Mutating a minibinder against a bacterial L-ribulose-5-phosphate 4-epimerase

Target, L-ribulose-5-phosphate 4-epimerase: MVIKPSGIAYESMTVDDMSVVDLQGHVVEGRWLPSSDTATHLALYRRYPDLGGVVHTHSTHATAWVQAGLAIPALGTTHADYFFGDIPCTRALSAQEVDEAYELNTGQVIIETLGEANPLHTPGIVVYQHGPFAWGKDAHEAVHNAVVMEEVARMAWIARGINPQLQPIDSWLMNKHFQRKHGPNAYYGQK

Starting binder, 63 residues: ERITLPELYRRVVRLIKEYFGGSDDDDDDDGDLTIVVKVKDPSVNNKERLVIFKFSNLSPLLS

Folding the sequences together gives this model.
């Protein structure tokens, strides 16, 4: 047996192992209240009805930027293909925000930090002293964006280590790559 | 999206394996991952529902 399949664990999981809530936060299916961070996800879905998937991880390089308290800078076209502009970093939550309704206030600080940006154009954030969040129009896009965020976080660290004075990607290059992947008038080969 | 919960679970697990299961030398901490997926529930007139998946200790899923 080259690799023992882990499908036995997958196949033993039932719908009772999942939590289902409505958009008001009421448990619809499942025995227990959802995990403590449910309020964070709910706040995002209520604010941004076009989201279909939200991912929270503790991936190493994205979490390092979380701990540094800095936005992940847009330094190249890999970044530009998926995120318009820097991947933002939130402010610190106050002691009161941590003490009271922490998970809801985490969702609200994400919304505050995004401001007027289209969340599907900037589908990720680093929450200061907490962790990265990524999202998309569906589960596949959300997971893909989480993976890309981790990779570009790593690239940004390395690139700034090589050149500490490194400037962000030029806006015309950012726009070219972002619009090619996300714009209504994608065009290849224009001369 | 309209989907049964078991099929959604299988799809989510497949995505996690596809994107996180590619390297034996991965230095990433594959500890906790939460994904919340929005679906439409046909049993209540296609009202939207949030399905919460929390994965702890991803190593069994990545093997």
């Amino acid at each position: 047996m080259v690799i023992k399949p882990s499908g036995i664990a997958y196949e033993s999981m039932t719908v009772d192992d999942m939590s289902v809530v409505d958009l008001q936060g009421h448990v619809v299916e499942g025995r227990w209240l959802p995990s403590s961070d449910t309020a964070t996800h709910l706040a995002l879905y209520r604010r941004y009805p076009d989201l279909g998937g939200v991912v929270h991880t503790h991936s190493t390089h994205a979490t390092a930027w979380v701990q540094a308290g800095l936005a992940i800078p847009a330094l190249g076209t890999t970044h530009a293909d998926y995120f318009f502009g820097d991947i933002p970093c939130t402010r610190a939550l106050s002691a009161q925000e941590v003490d009271e309704a922490y998970e809801l206030n985490t969702g609200q600080v994400i919304i505050e930090t995004l401001g007027e940006a289209n969340p599907l154009h900037t589908p990720g954030i680093v929450v200061y002293q907490h962790g990265p969040f990524a999202w998309g129009k569906d589960a596949h896009e959300a997971v893909h964006n989480a993976v890309v965020m981790e990779e570009v976080a790593r690239m940004a660290w390395i690139a700034r280590g090589i050149n500490p004075q490194l400037q962000p990607i030029d806006s015309w290059l950012m726009n070219k790559h972002f619009q090619r992947k996300h714009g209504p008038n994608a065009y290849y080969g224009q001369k | 999206e309209r989907i049964t919960l078991p099929e959604l679970y299988r799809r989510v697990v497949r995505l996690i394996k596809e994107y996180f299961g590619g390297s034996d030398d991965d230095d990433d901490d594959d500890g906790d991952l939460t994904i919340v997926v929005k679906v439409k529930d046909p049993s209540v007139n296609n009202k939207e529902r949030l399905v919460i998946f929390k994965f702890s200790n991803l190593s069994p899923l990545l093997s």

The site combined exposed strand edges with a neighboring helix. The binder's first strand paired with the backbone of target G52, V54 and H56, and its second strand with target S19 and V21. The binder's first helix reached target M13 and M18 at one end and lay against target A139, H140, V143, H144 and V147 at the other. All structures and binding effects here, however plausible, were computed rather than measured.

Mutations always refer to the binder. Each variant was made from, and compared with, the current lead, initially the starting design.

1. L50Y/V51Y was computed to be unfavorable and was dropped. In the second strand, L50 had nestled among target V21, L23, L42 and Y45; tyrosine kept these neighbors and the backbone pairing, adding target D22. Y51 retained target V20 but lost M18, and the binder shifted. Two larger rings may have crowded this strand, though neither mutation was tested alone.

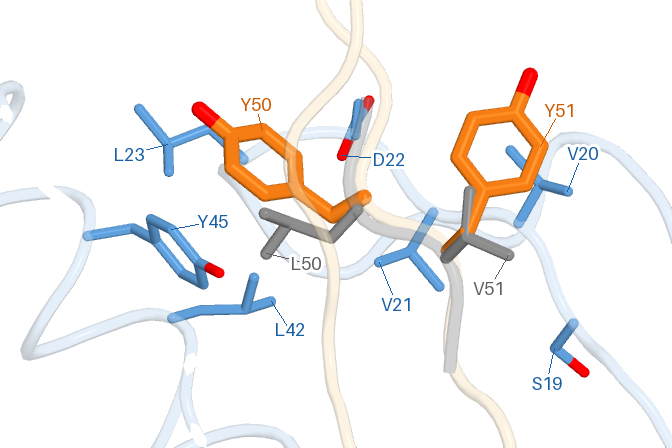
L50Y/V51Y beside target S19 to L23, L42 and Y45, with old side chains in gray, new ones in orange and target residues in blue. Only one of the repeated predictions is pictured each time, with dashes for its possible hydrogen bonds; some don't hold up in repeat predictions, and the text doesn't count them.

2. R49Y was computed to be neutral, so the starting design stayed. Arginine and tyrosine at this second-strand position both rested against target V20, D22 and V28, although the pose moved and binder L15 reached target V143. The positive charge seemed dispensable despite the nearby aspartate.

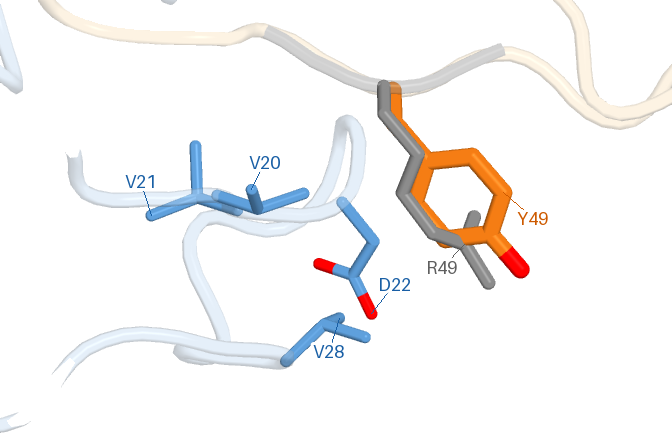
R49Y beside target V20, D22 and V28.

3. Y9W made no appreciable difference to predicted binding and was not kept. This helix residue held on to target M18 and exchanged target M13 for V15, while binder Y19 switched its hydrogen bond from target H140 to H144. Either aromatic ring apparently suited the nonpolar patch.

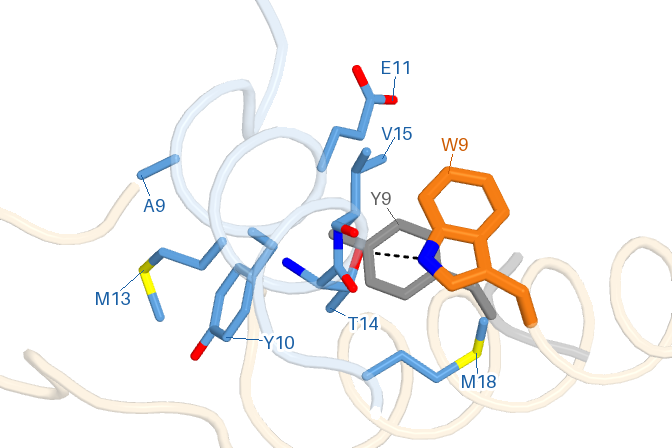
Y9W with target M13, V15 and M18.

4. Y19E was computed to be favorable and became the current lead. From the binder helix, tyrosine had hydrogen-bonded to target H140 and leaned on V143, H144 and V147. Glutamate kept target V143 and H144 as neighbors and hydrogen-bonded to the latter. A carboxylate is a good partner for histidine, which may explain the gain. The binder also shifted, however, bringing its L15 and F20 onto target V143 and its D32 into a hydrogen bond with target H58, so the benefit need not have been local.

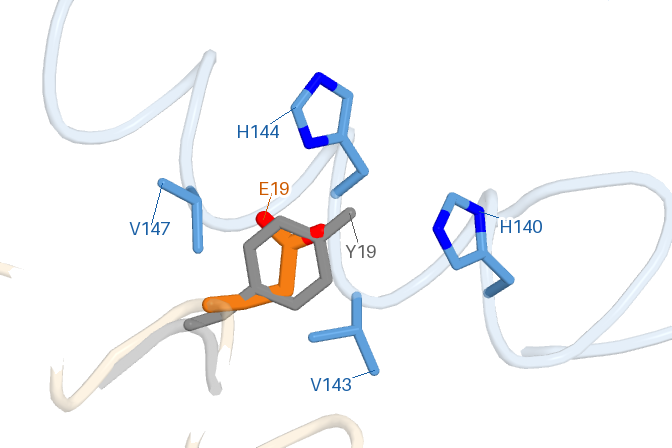
Y19E facing target H140, V143, H144 and V147.

5. E48K, added to Y19E, came out neutral in the computation and was set aside. Both side chains lay against target L23 from the second strand. A leucine meets mainly the aliphatic stem of either residue, which probably made the charge reversal unimportant.

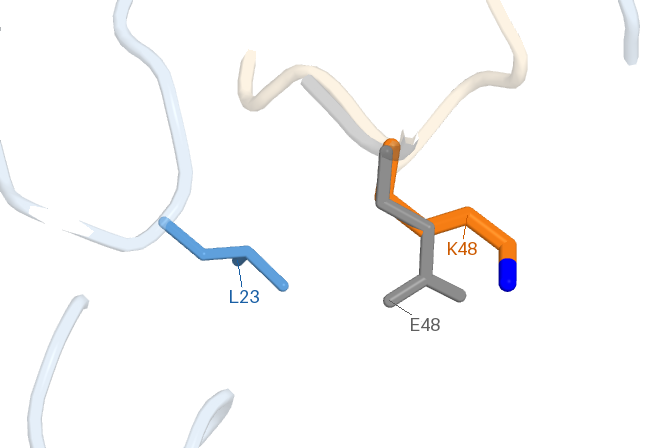
E48K next to target L23.

6. With D27E, predicted binding was essentially unchanged, and the current lead stood. The loop aspartate had only grazed target T60, and the longer glutamate found no lasting partner, so there was little to lose or gain.

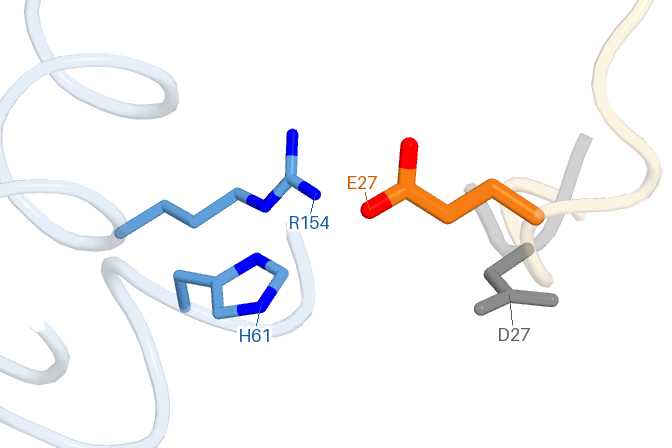
D27E with target H61 and R154.

7. L15I/G31K was computed to be favorable, and both mutations joined Y19E in the current lead. In the helix, isoleucine covered target A139, H140 and V143, just as leucine had. In the loop, lysine brushed target H58 and T60, where glycine had made no stable contact. Elsewhere, binder E19 gained a hydrogen bond to target H140, and binder L5 and R11 reached target Y10 and M1, respectively, while binder F20 left target V143. A subtly reseated helix or a less flexible loop could have helped, but the two mutations were never separated.

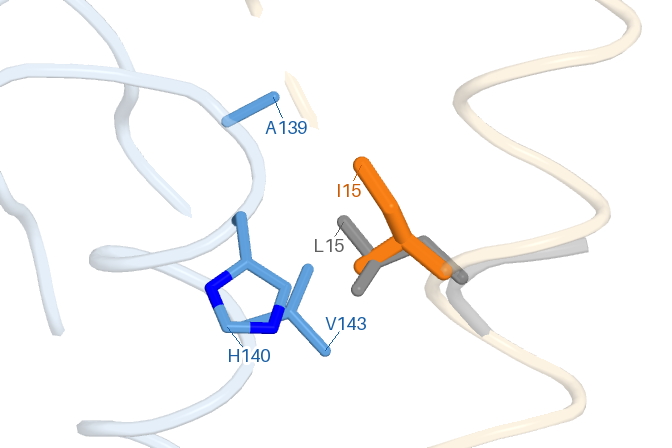
L15I against target A139, H140 and V143.

8. For P42V/R49Y the computed effect was unfavorable, and neither was retained. Loop residue P42 had rested on target V2 and I3, whereas valine lost touch with the target. Y49 kept arginine's neighbors. Binder I3 also lost its backbone pairing with target K4, and binder L5 and L8 left target Y10 and M1. Since R49Y had been neutral on the starting design, I suspected that removing the proline loosened the hold on the target's N-terminus, although P42V was not tested alone.

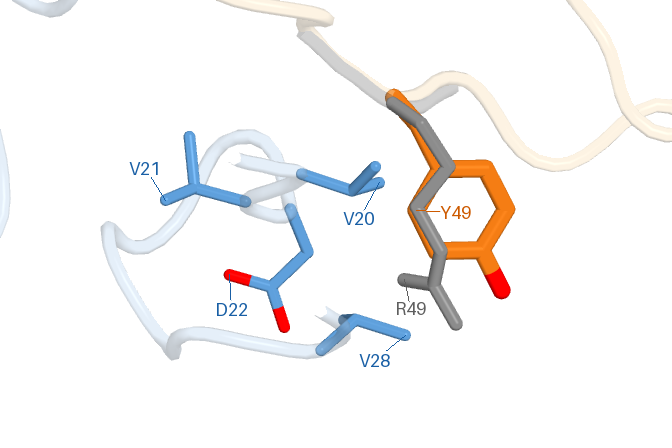
R49Y with target V20, V21, D22 and V28.

9. D32P was computed to be neutral, leaving the current lead in place. The loop aspartate's hydrogen bond to target H58 gave way to proline packing against the same residue, which binder K31 now also contacted. Binder D25 came near the like charge of target E150. These small gains and losses may have cancelled.

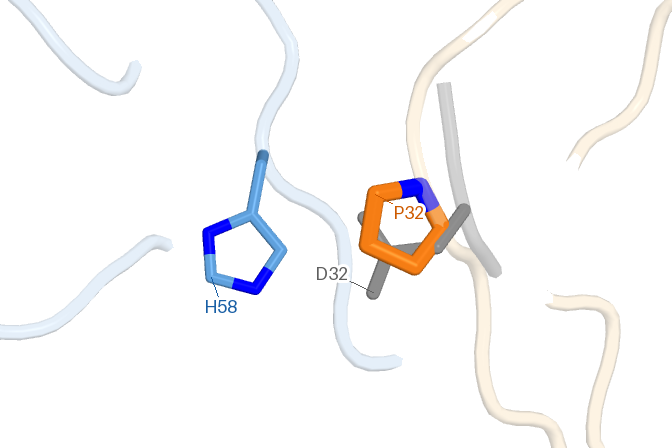
D32P beside target H58.

10. D25Q/D32P left predicted binding about where it was and was not adopted. Proline again replaced the hydrogen bond to target H58 with packing, while loop position 25 only skimmed target R154 as either residue. Removing the charge that had approached target E150 in the previous variant brought no evident benefit, suggesting that the repulsion had been minor.

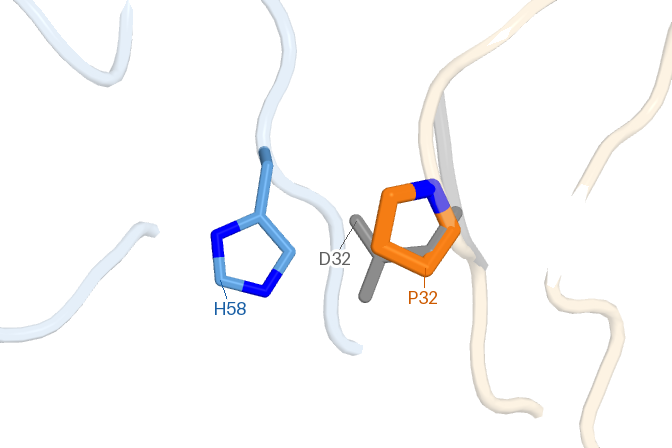
D32P and target H58.

11. K54H had no clear computed effect, so lysine stayed. Histidine preserved the second strand's backbone hydrogen bond to target D17 but gave up contact with target S35, and binder R11 left target M1. The main chain appeared to matter more here than the side chain.

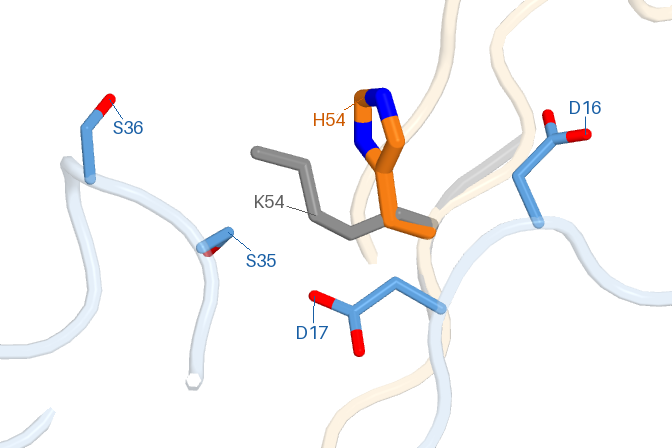
K54H near target D16, D17, S35 and S36.

12. D28N/K54H was computed to be on a par with the current lead and did not replace it. Loop residue D28 had contacted target S59 and hydrogen-bonded to T60, close to the negative charge of target E150. Asparagine kept those contacts and offered target E150 a hydrogen bond instead. H54 again lost target S35, and binder L5 and I52 left target Y10 and T38. The more complementary loop chemistry yielded no net gain.

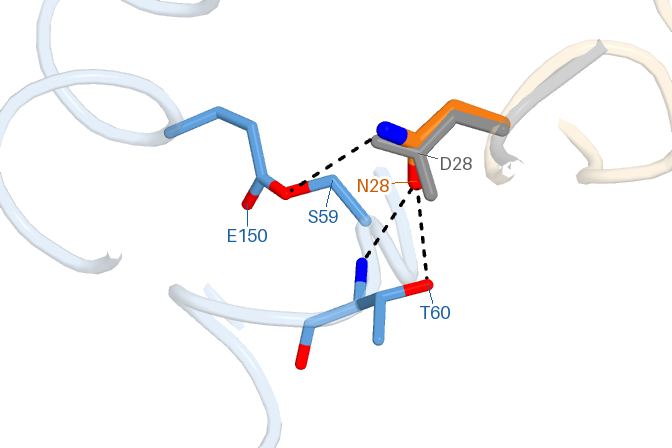
D28N among target S59, T60 and E150.

13. The pair D28N/D32P proved neutral in the computation and was passed over. N28 retained target S59 and T60 and removed the like-charge pairing, this time without bonding to target E150. P32 rested on target H58 in place of the hydrogen bond, and binder L5 lost target M18. The loop seemed to tolerate losing both charges.

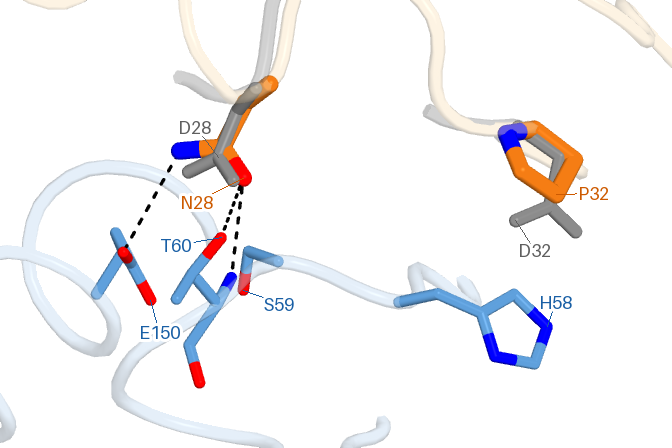
D28N/D32P alongside target H58, S59, T60 and E150.

14. I3M/T4N was computed to be neutral and was not carried forward. Near the binder's N-terminus, I3 had touched target M1 and paired with the backbone of target V2 and K4, while T4 lay against that lysine. Methionine only brushed target V20 and E29, and asparagine had no steady partner. Binder E1, L5 and L8 also lost contacts, whereas binder F53 gained target V15, and binder F55 and L61 gained target T14. Compensation was possible, but the contacts did not readily explain why so much rearrangement cost so little.

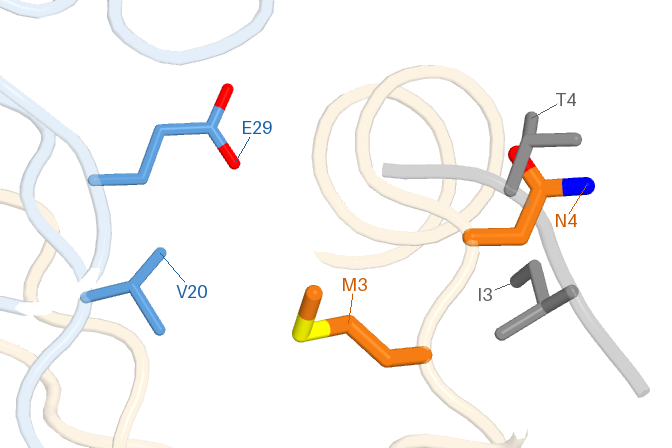
I3M/T4N with target V20 and E29, the old binder superposed on the new pose.

15. D28N alone produced no real change in predicted binding, and the current lead remained. Asparagine preserved the contacts with target S59 and T60 and hydrogen-bonded to target E150, while binder L5 lost target M18. Relieving this repulsion had now failed to help in three settings, perhaps because water already screened it.

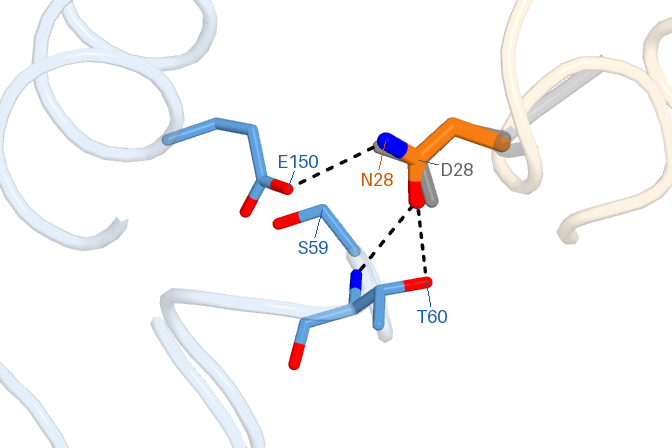
D28N with target S59, T60 and E150.

16. F55D was computed to be strongly unfavorable and was discarded. At the end of the second strand, phenylalanine had covered target V15; aspartate made no lasting contact. The pose shifted, binder E1 and I3 lost their backbone bonds to target V2, and binder I3 left target M1, despite some new packing elsewhere. A carboxylate is a poor partner for valine, and the lost ring may also have supported the binder's own fold. The N-terminal losses alone seemed insufficient, since I3M/T4N had tolerated similar ones.

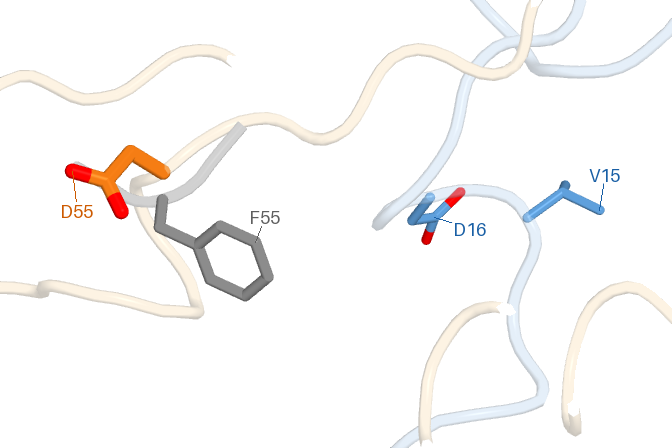
F55D beside target V15 and D16.

17. For E48W/K54H, the computed result was a draw, so the current lead was kept. Tryptophan met only target L23, as glutamate and lysine had, suggesting little use for extra bulk. H54 lost target S35 but paired with the backbone of target D16 as well as D17. Binder I52 gained target L33, while binder L5 and R11 lost packing near the target's N-terminus.

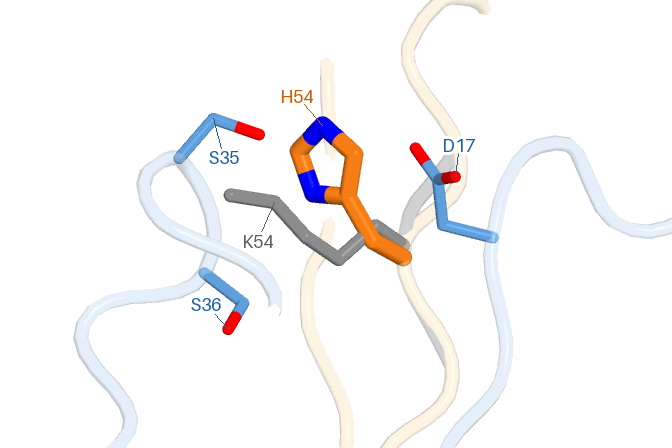
K54H with target D17, S35 and S36.

18. D25Q by itself was computed to be neutral and was not taken up. Aspartate's glancing contact with target R154 disappeared with glutamine, and binder D32 settled against target H58. This loop position appeared to contribute little.

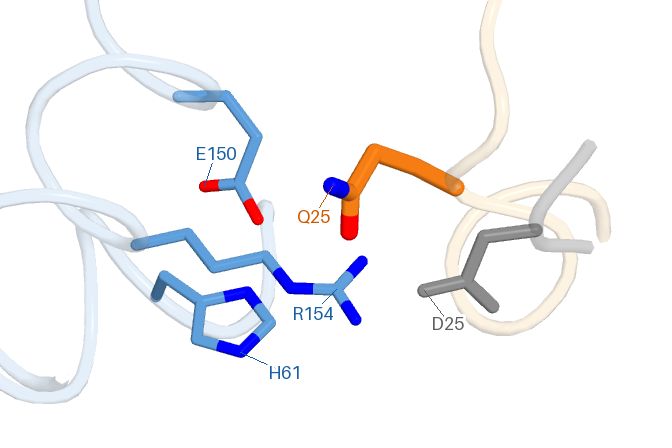
D25Q with target H61, E150 and R154.

The best design was variant 7, carrying L15I/Y19E/G31K, and its binding was computed to be far more favorable than that of the starting design.

Final binder: ERITLPELYRRVVRIIKEEFGGSDDDDDDDKDLTIVVKVKDPSVNNKERLVIFKFSNLSPLLS

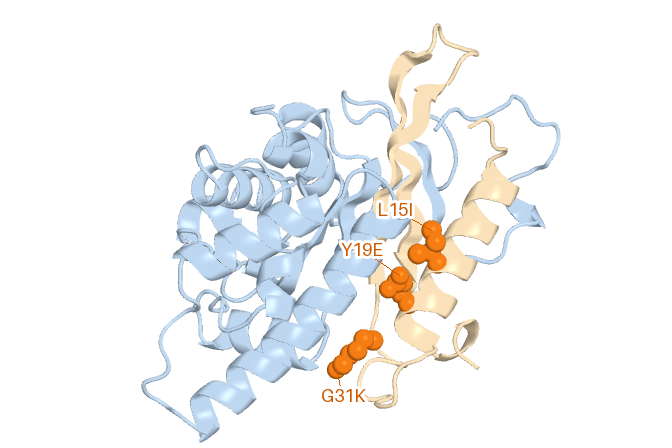
The final complex, with the target in pale blue, the binder in pale orange and the side chains of L15I/Y19E/G31K as orange spheres.

The predictions favored a binder that paired with the target's strand edges through its positions 34, 36 and 38, and 50, 52 and 54. Aliphatic side chains accompanied that pairing: binder L33 and I35 on target V55, and binder V36 and L50 on target Y45. Against the target helix, they favored glutamate over tyrosine at binder position 19, facing target H140 and H144, with nonpolar residues at binder positions 15 and 20. Binder I15 and K31 were supported only as a pair.

The predictions also favored keeping binder F55 on target V15 and, less certainly, binder P42 on target V2 and I3. The changes to avoid were aspartate at binder position 55 above all, paired tyrosines at 50 and 51, and P42V/R49Y. Binder positions 9, 48, 49 and 54 otherwise tolerated the replacements tried, and removing negative charge at loop positions 25, 28 and 32 offered no predicted advantage.